# Reviewing a minibinder against a Crp/Fnr family regulator

An alanine sits midway along the main helix of this site, its small side chain leaving a low spot among bulkier leucines, isoleucines and arginines. It belongs to the target, a putative transcriptional regulator of the Crp/Fnr family from Pseudomonadota. The starting binder, a 90-residue minibinder, laid its first two helices along this surface.

Target sequence: MSDHSAFLEEISSMLLDCDLFSHLSPAELHAAAHYFGVNKIAEDEIIFNEGDAGTFMCIVHSGNIAVFKANLNEEQVEVTRLGHGRALGEMAVLDGERRSATCQASEDSILLTLSKEALDKMLEEHPRIGARVIRAIAVSLSRRLRMAVGQLVDHII

Starting binder sequence: SNDDDEKIQKELVAFFKRFLRDNLETIVDALYAAKTAAQREFLRKVGEEIFKNFLKIIKFLKKKGPNTSSLEKEYDKALREFLKVLKALQ

This is the structural model for those sequences.
Amino acid sequence: MSDHSAFLEEISSMLLDCDLFSHLSPAELHAAAHYFGVNKIAEDEIIFNEGDAGTFMCIVHSGNIAVFKANLNEEQVEVTRLGHGRALGEMAVLDGERRSATCQASEDSILLTLSKEALDKMLEEHPRIGARVIRAIAVSLSRRLRMAVGQLVDHII
Amino acid sequence: SNDDDEKIQKELVAFFKRFLRDNLETIVDALYAAKTAAQREFLRKVGEEIFKNFLKIIKFLKKKGPNTSSLEKEYDKALREFLKVLKALQ
Repeated sequence: MSDHSAFLEEISSMLLDCDLFSHLSPAELHAAAHYFGVNKIAEDEIIFNEGDAGTFMCIVHSGNIAVFKANLNEEQVEVTRLGHGRALGEMAVLDGERRSATCQASEDSILLTLSKEALDKMLEEHPRIGARVIRAIAVSLSRRLRMAVGQLVDHII
Repeated sequence: SNDDDEKIQKELVAFFKRFLRDNLETIVDALYAAKTAAQREFLRKVGEEIFKNFLKIIKFLKKKGPNTSSLEKEYDKALREFLKVLKALQ
């Protein structure tokens, strides 16, 4: 078996393990795998800094990513942590704007990566699969909304 | 084919219209449940971020070919509703 084929099977398996892609068939997941990369990130390694150019998004396969934003005093404050199945950097891939937060691995982590260029190609070559990725981005945003509202309720009520 | 692409585009626009409505309903429900000005201010900021992100999504879709006119109209209506709720709760 070629290294390329084994690599794609590994990515397909990681995608299958993501709730965000649970509606894709095995054939669709295998096709989608061609557009994703895998990055292993060591504990404490910075994935990107607030203000960096946004050229890719990630989905956490394993590990944990701490998210930091500058407060009014320009101090970096941890605002959330992202575990398995969570997306980061997804808006930058859509609009090309600068990163709005710093993301740092809080432990050894494995990330699925999707570049802006790969997403554009996916939409052109496999529009059904590309549409599913766009929907997954929307689900990630909705999850953030529900978490923000839930945190408010827990702290006030 | 072009017919398949058009169907996918329409389904995507319909999905985002429902998604926008659901997110608006969530934030409006939370605003009416809030008990302090500080809570409402937090929720106002959350809502503004939601609408900013939706605008980015609409701009992206518009560049990729979907006819987004119905989604744009839904966005404008939802934003007006959000602002009216904020004003009512001042």

All structures and binding outcomes described here were computed, and none was measured. A script chose the replacements, and each variant was built on and compared with the running best, initially the starting binder.

## 1. Leucine 24 to valine and phenylalanine 60 to tyrosine

Binder Leu24, in the first helix, had no lasting contact with the target. Binder Phe60, in the second, rested in a hydrophobic patch formed by target Leu94, Leu119, Leu123 and Ile134. Replacing them with valine and tyrosine, respectively, was expected to leave binding as it was.

Val24 also stayed clear of the target. Tyr60 kept the ring's packing and added a hydrogen bond to target Asp120, which may only have repaid the cost of taking its hydroxyl out of water. Neither replacement was carried forward.

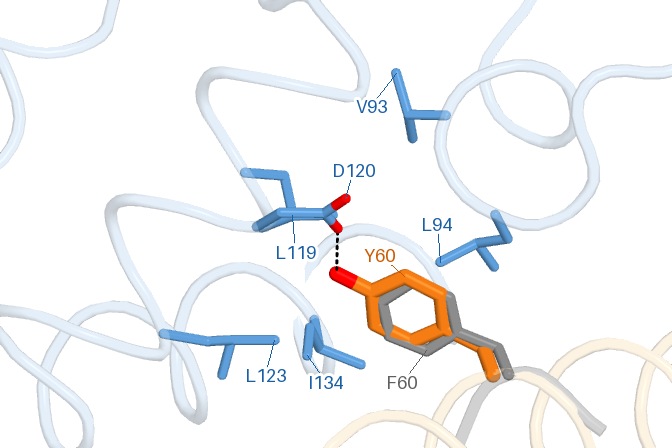
Phenylalanine 60 to tyrosine, with the old side chain in gray, the new one in orange, and target residues including Leu94, Asp120, Leu123 and Ile134 in blue. Each close-up shows one of several predicted models, with close polar atoms joined by dashes; the text goes by what most predictions agree on, which may be fewer bonds.

## 2. Lysine 64 to histidine

Binder Lys64, late in the second helix, formed a salt bridge with target Asp120 and leaned on Leu123. The histidine variant was predicted to bind about as well as the running best and was set aside.

His64 hydrogen-bonded to Asp120 and packed against both target residues, while binder Ile8 lost touch with target Pro127. One polar link to the aspartate apparently stood in for another.

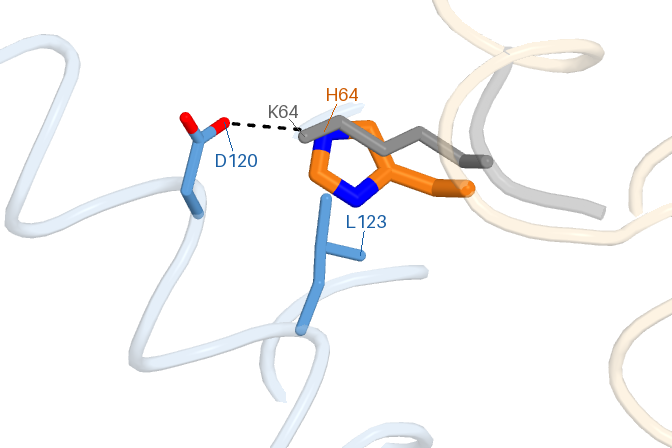
Lysine 64 to histidine, beside target Asp120 and Leu123.

## 3. Isoleucine 8 to tyrosine

Binder Ile8, early in the first helix, lay against target Pro127 and Arg128. The variant carrying tyrosine here was modelled as affinity-preserving, and the running best stood.

Tyr8 kept the contact with Arg128 and traded Pro127 for target Ala131. At this end of the interface there seemed to be room for a ring, but little reward for it.

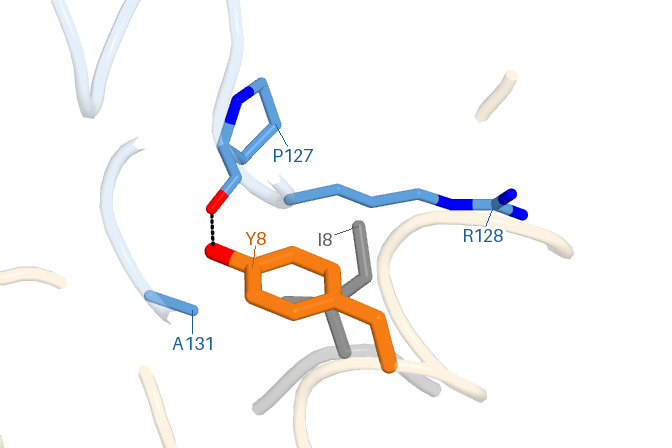
Isoleucine 8 to tyrosine, with target Pro127, Arg128 and Ala131.

## 4. Isoleucine 8 to glutamine

The same binder isoleucine, resting on target Pro127 and Arg128, was changed to a flexible, polar glutamine. The replacement was expected to make little difference to binding.

Gln8 touched only Arg128. With branched, aromatic and polar side chains faring alike, position 8 probably contributed little. Isoleucine stayed.

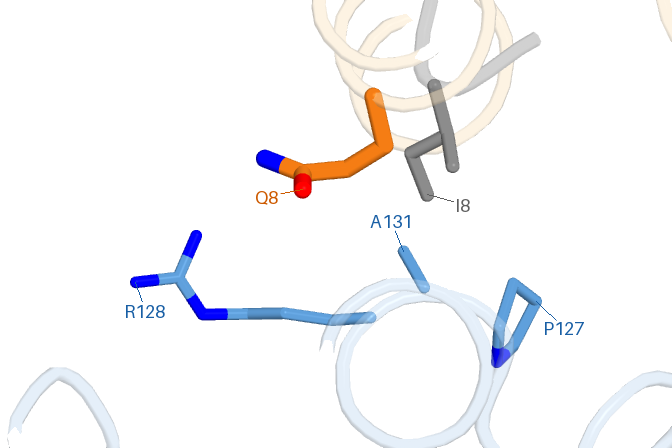
Isoleucine 8 to glutamine, with target Pro127, Arg128 and Ala131.

## 5. Phenylalanine 60 to methionine

Methionine replaced the binder ring that sat among target Leu94, Leu119, Leu123 and Ile134. By prediction, this variant was likely to bind about as avidly as the running best, and it was not kept.

Met60 reached all of these except Leu123. Elsewhere, binder Val46 met target Ala148, and binder Lys56 parted from target Met91. The patch appeared to accept hydrophobic bulk whether or not it was aromatic.

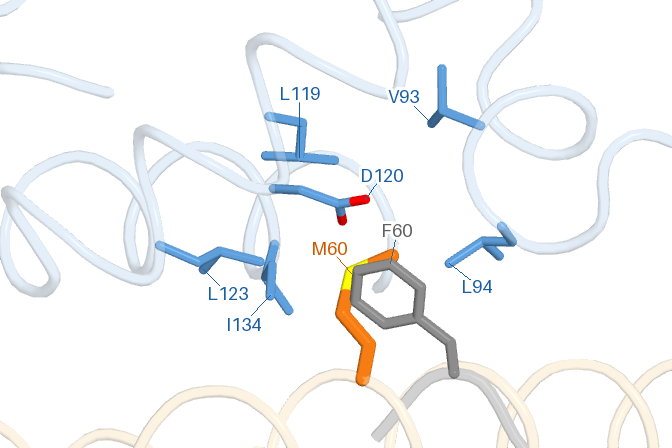
Phenylalanine 60 to methionine, among target residues including Leu94, Leu119, Leu123 and Ile134.

## 6. Asparagine 53 to aspartate

Binder Asn53, in the second helix, touched target Met91 and Leu141. The aspartate variant, similar in shape but negatively charged, was computed to be affinity-enhancing and became the running best.

Asp53 touched the same residues, and binder Gln39 lost its contact with target Ile156, so the contacts did not explain the gain. Attraction to the nearby target Arg144 was a plausible cause, although no salt bridge to it appeared in this variant.

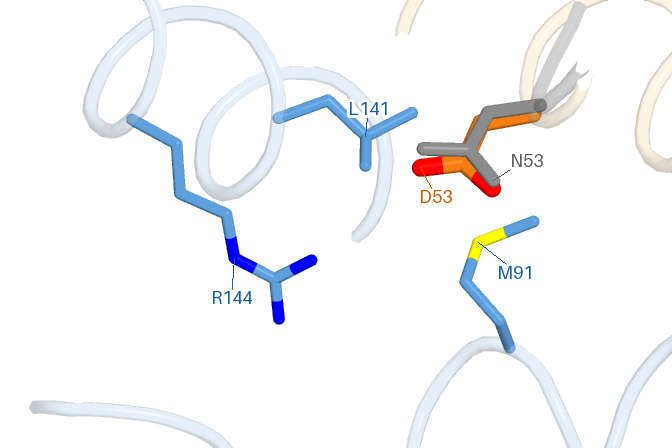
Asparagine 53 to aspartate, near target Met91, Leu141 and Arg144.

## 7. Isoleucine 57 to asparagine

Binder Ile57, a turn further along the second helix, only grazed target Met91, Leu94 and Leu141. Replacing it with asparagine was expected to weaken binding greatly, and the variant was dropped.

The binder could no longer be placed reliably on the target, leaving no contacts to interpret. Asparagine is short, offers little nonpolar surface and favors helices poorly, so it may have disturbed the helix or left a poorly packed polar group between the proteins.

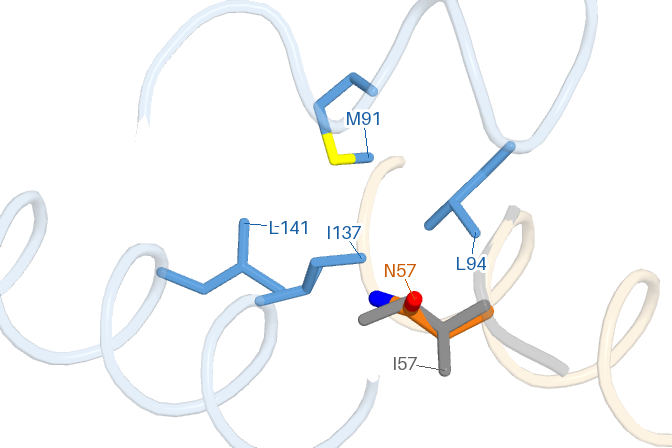
Isoleucine 57 to asparagine, with target Met91, Leu94, Ile137 and Leu141.

## 8. Phenylalanine 16 to asparagine and aspartate 53 to isoleucine

Binder Phe16, in the first helix, covered target Ile134 and Ala138, the central alanine. Binder Asp53 lay against target Met91 and Leu141. The variant with asparagine at 16 and isoleucine at 53 was predicted to bind far less avidly than the running best.

No dependable arrangement of the complex emerged. Putting a polar amide in a hydrophobic position could have been responsible, as could removing the charge near target Arg144. The effects could not be separated, and both replacements were discarded.

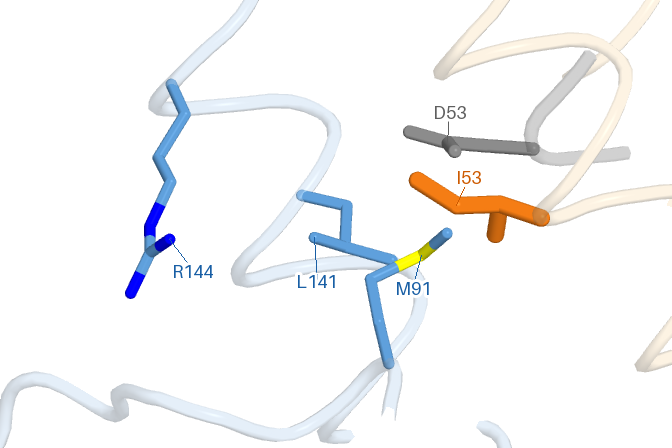
Aspartate 53 to isoleucine, near target Met91, Leu141 and Arg144.

## 9. Asparagine 23 to isoleucine and phenylalanine 60 to tyrosine

Binder Asn23, in the first helix, rested on target Leu145, while binder Phe60 contacted target Leu94, Leu123 and Ile134. The variant with isoleucine at 23 and tyrosine at 60 was modelled as affinity-enhancing, and both replacements were carried forward.

Ile23 packed against target Ser142 and Leu145. Tyr60 kept the ring's contacts, reached target Leu119 and hydrogen-bonded to Asp120, against which binder Lys64 now also packed. Giving Leu145 a nonpolar partner was an appealing explanation, since Tyr60 had brought no gain alongside Val24. Neither replacement was tried alone, however, so the credit belonged to the pair.

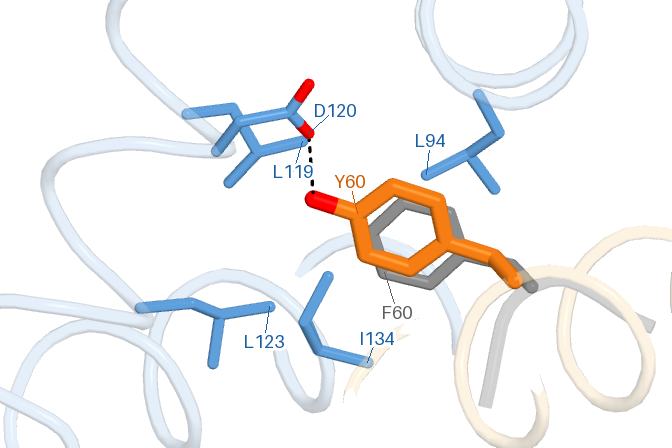
Phenylalanine 60 to tyrosine, with target Leu94, Leu119, Asp120, Leu123 and Ile134.

## 10. Proline 66 to phenylalanine

Binder Pro66, in the loop after the second helix, made no consistent contact with the target. Replacing it with phenylalanine was expected to improve binding, and this variant became the running best.

Phe66 settled against target Leu123, and binder Leu12 and Leu61 both gained contact with target Ile134. The ring probably extended the cover over the hydrophobic patch, and removing proline may also have let the loop adjust.

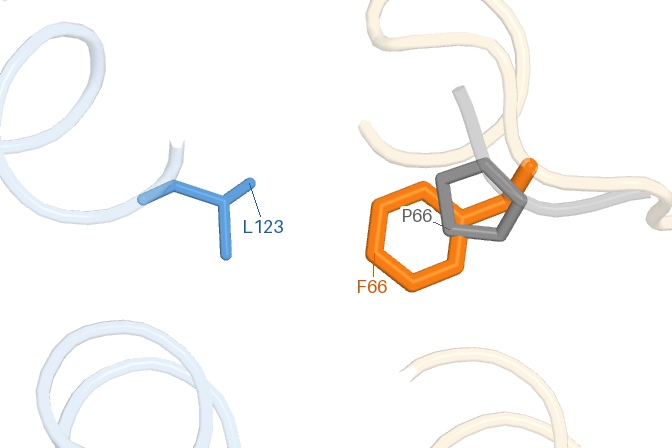
Proline 66 to phenylalanine, beside target Leu123.

## 11. Lysine 64 to threonine

Binder Lys64 lay along target Asp120 and Leu123, pairing its charge with the aspartate. The threonine variant was predicted to bind less avidly than the running best, so lysine stayed.

Thr64 touched only Leu123. Binder Leu12 and Leu61 lost target Ile134, although binder Phe54 gained target Leu141. Lysine and histidine had each made a polar link to Asp120, and threonine was probably too short to do so.

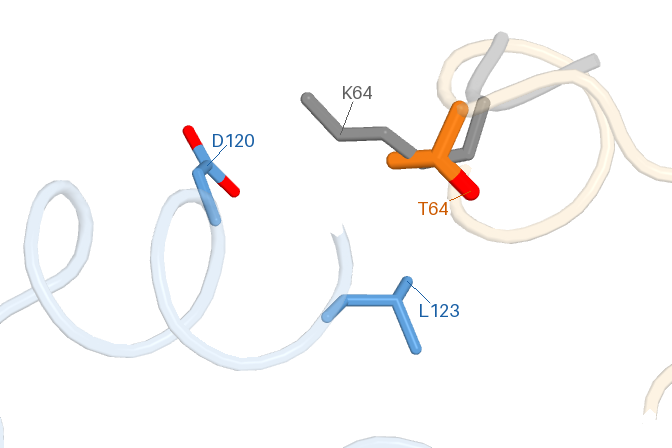
Lysine 64 to threonine, beside target Asp120 and Leu123.

## 12. Phenylalanine 42 to tyrosine and isoleucine 57 to glutamate

In the binder's second helix, Phe42 rested on target Ala148, and Ile57 by now touched target Ile137. The variant with tyrosine at 42 and glutamate at 57 was computed to be affinity-preserving and was not adopted.

Tyr42 packed against target Ala148 and Leu152, hydrogen-bonding to Gln151 and the Ala148 backbone. Glu57 lay against target Leu94, Ile137 and Ala138, with a hydrogen bond to the Ala138 backbone. Binder Phe19 and Phe54 gained packing, while Leu12 and Phe15 lost some. Glutamate is longer than asparagine and better suited to a helix, which might explain its tolerance here. Alternatively, a gain from one replacement may have masked a loss from the other.

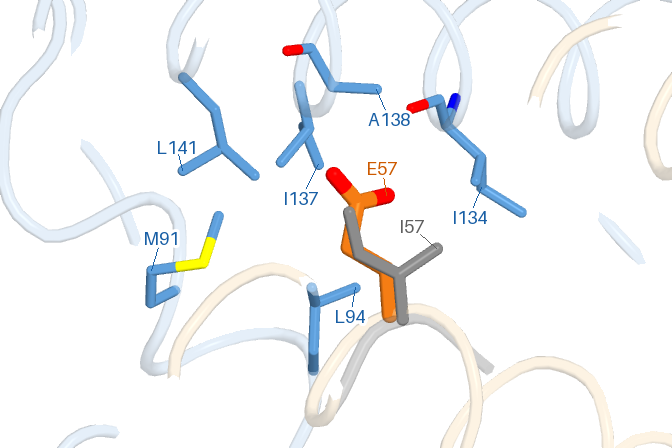
Isoleucine 57 to glutamate, among target residues including Leu94, Ile137 and Ala138.

## 13. Phenylalanine 19 to tyrosine

Binder Phe19, in the first helix, lay over target Ala138, Leu141 and Ser142. Adding a hydroxyl to make tyrosine was expected to weaken binding sharply, and phenylalanine was retained.

Tyr19 packed against target Ala138, Val139 and Ser142, with hydrogen bonds to their backbones and to the serine side chain. Meanwhile, binder Leu12 lost target Ile134, and binder Phe15 lost Ala138. These contacts did not readily explain so large a fall. Backbone groups within a helix already bond to one another, so the hydroxyl may have gained little in return for shedding water and crowding a close fit.

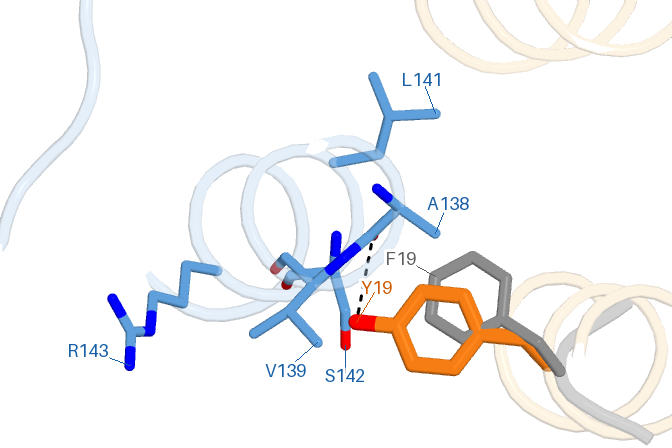
Phenylalanine 19 to tyrosine, with target residues including Ala138, Val139, Leu141 and Ser142.

## 14. Phenylalanine 42 to isoleucine

The ring of binder Phe42 covered target Ala148. The isoleucine variant was predicted to bind less avidly than the running best and was set aside.

Ile42 merely brushed target Leu152. Binder Val46, Phe54 and Ile57 picked up packing elsewhere, while Leu12 and Phe15 gave some up. A shorter, branched side chain probably could not span the distance to the small alanine, which both phenylalanine and tyrosine had reached.

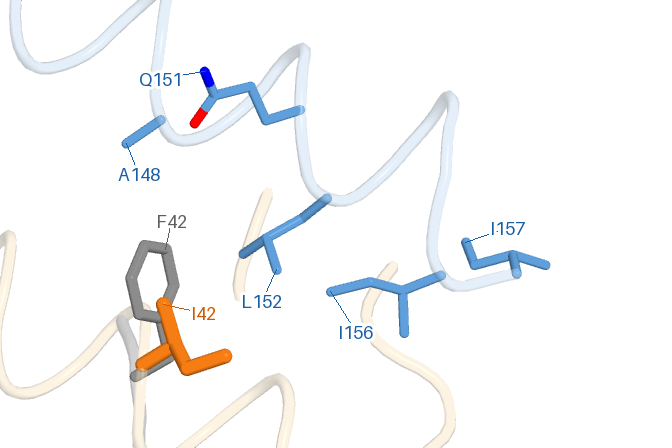
Phenylalanine 42 to isoleucine, with target residues including Ala148, Gln151 and Leu152.

## 15. Phenylalanine 16 to leucine

Binder Phe16 pressed against target Ile134 and Ala138. The variant with leucine, smaller but still hydrophobic, was modelled as affinity-enhancing and became the running best.

Leu16 itself made only glancing contact with Ala138. Around it, binder Phe19 gained target Val139, binder Phe54 gained target Leu141, and binder Ile57 reached Ala138 as binder Phe15 left it. Less bulk may have let the helices seat more comfortably, although similar shifts had appeared in variants that did not improve.

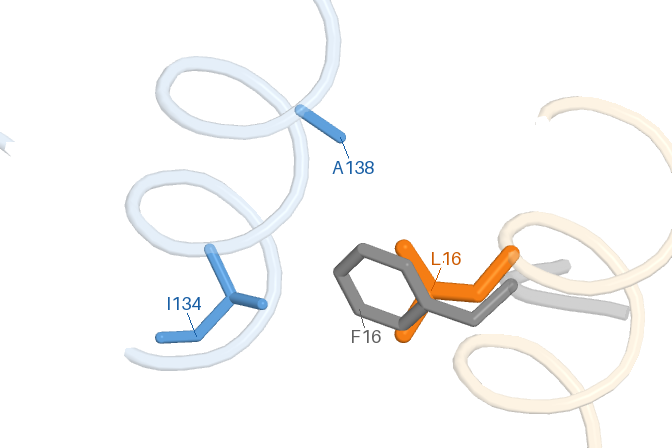
Phenylalanine 16 to leucine, beside target Ile134 and Ala138.

## The overall best design

Final binder sequence: SNDDDEKIQKELVAFLKRFLRDILETIVDALYAAKTAAQREFLRKVGEEIFKDFLKIIKYLKKKGFNTSSLEKEYDKALREFLKVLKALQ

The best design carried phenylalanine 16 to leucine, asparagine 23 to isoleucine, asparagine 53 to aspartate, phenylalanine 60 to tyrosine and proline 66 to phenylalanine. It was predicted to bind far better than the starting binder. Its interface was modelled with confidence and included a salt bridge between binder Asp53 and target Arg144.

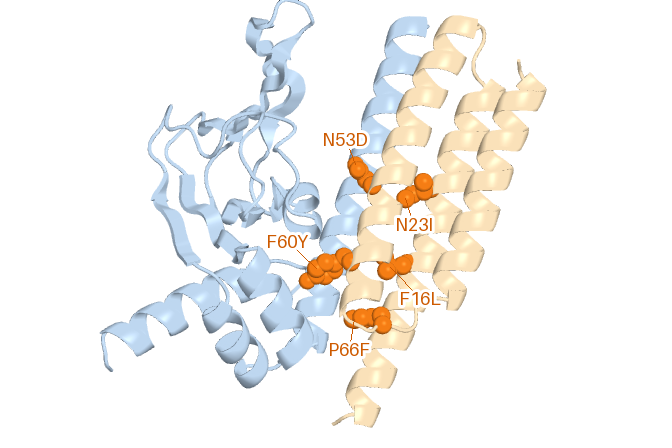
The whole final complex, with the target in pale blue, the binder in pale orange and the side chains that differ from the start as orange spheres.

## What this target wants from a binder

Along the target helix running through Ile134, Ala138, Leu145 and Leu152, the predictions favored a closely fitted hydrophobic face. On the binder, that meant phenylalanine at 19, the smaller leucine at 16, and an aromatic ring at 42 long enough to reach target Ala148. Isoleucine at 23 was favored together with tyrosine at 60. At the patch around target Leu123, binder position 60 accepted several large, mostly nonpolar side chains, and phenylalanine at 66 extended the cover.

Beside this face, the predictions favored aspartate at binder position 53, facing target Arg144, and a side chain at 64 able to bond with target Asp120, either lysine or histidine. Binder position 8 was permissive. The replacements they disfavored were tyrosine at 19, isoleucine at 42, asparagine at 57, threonine at 64, and the pairing of asparagine at 16 with isoleucine at 53.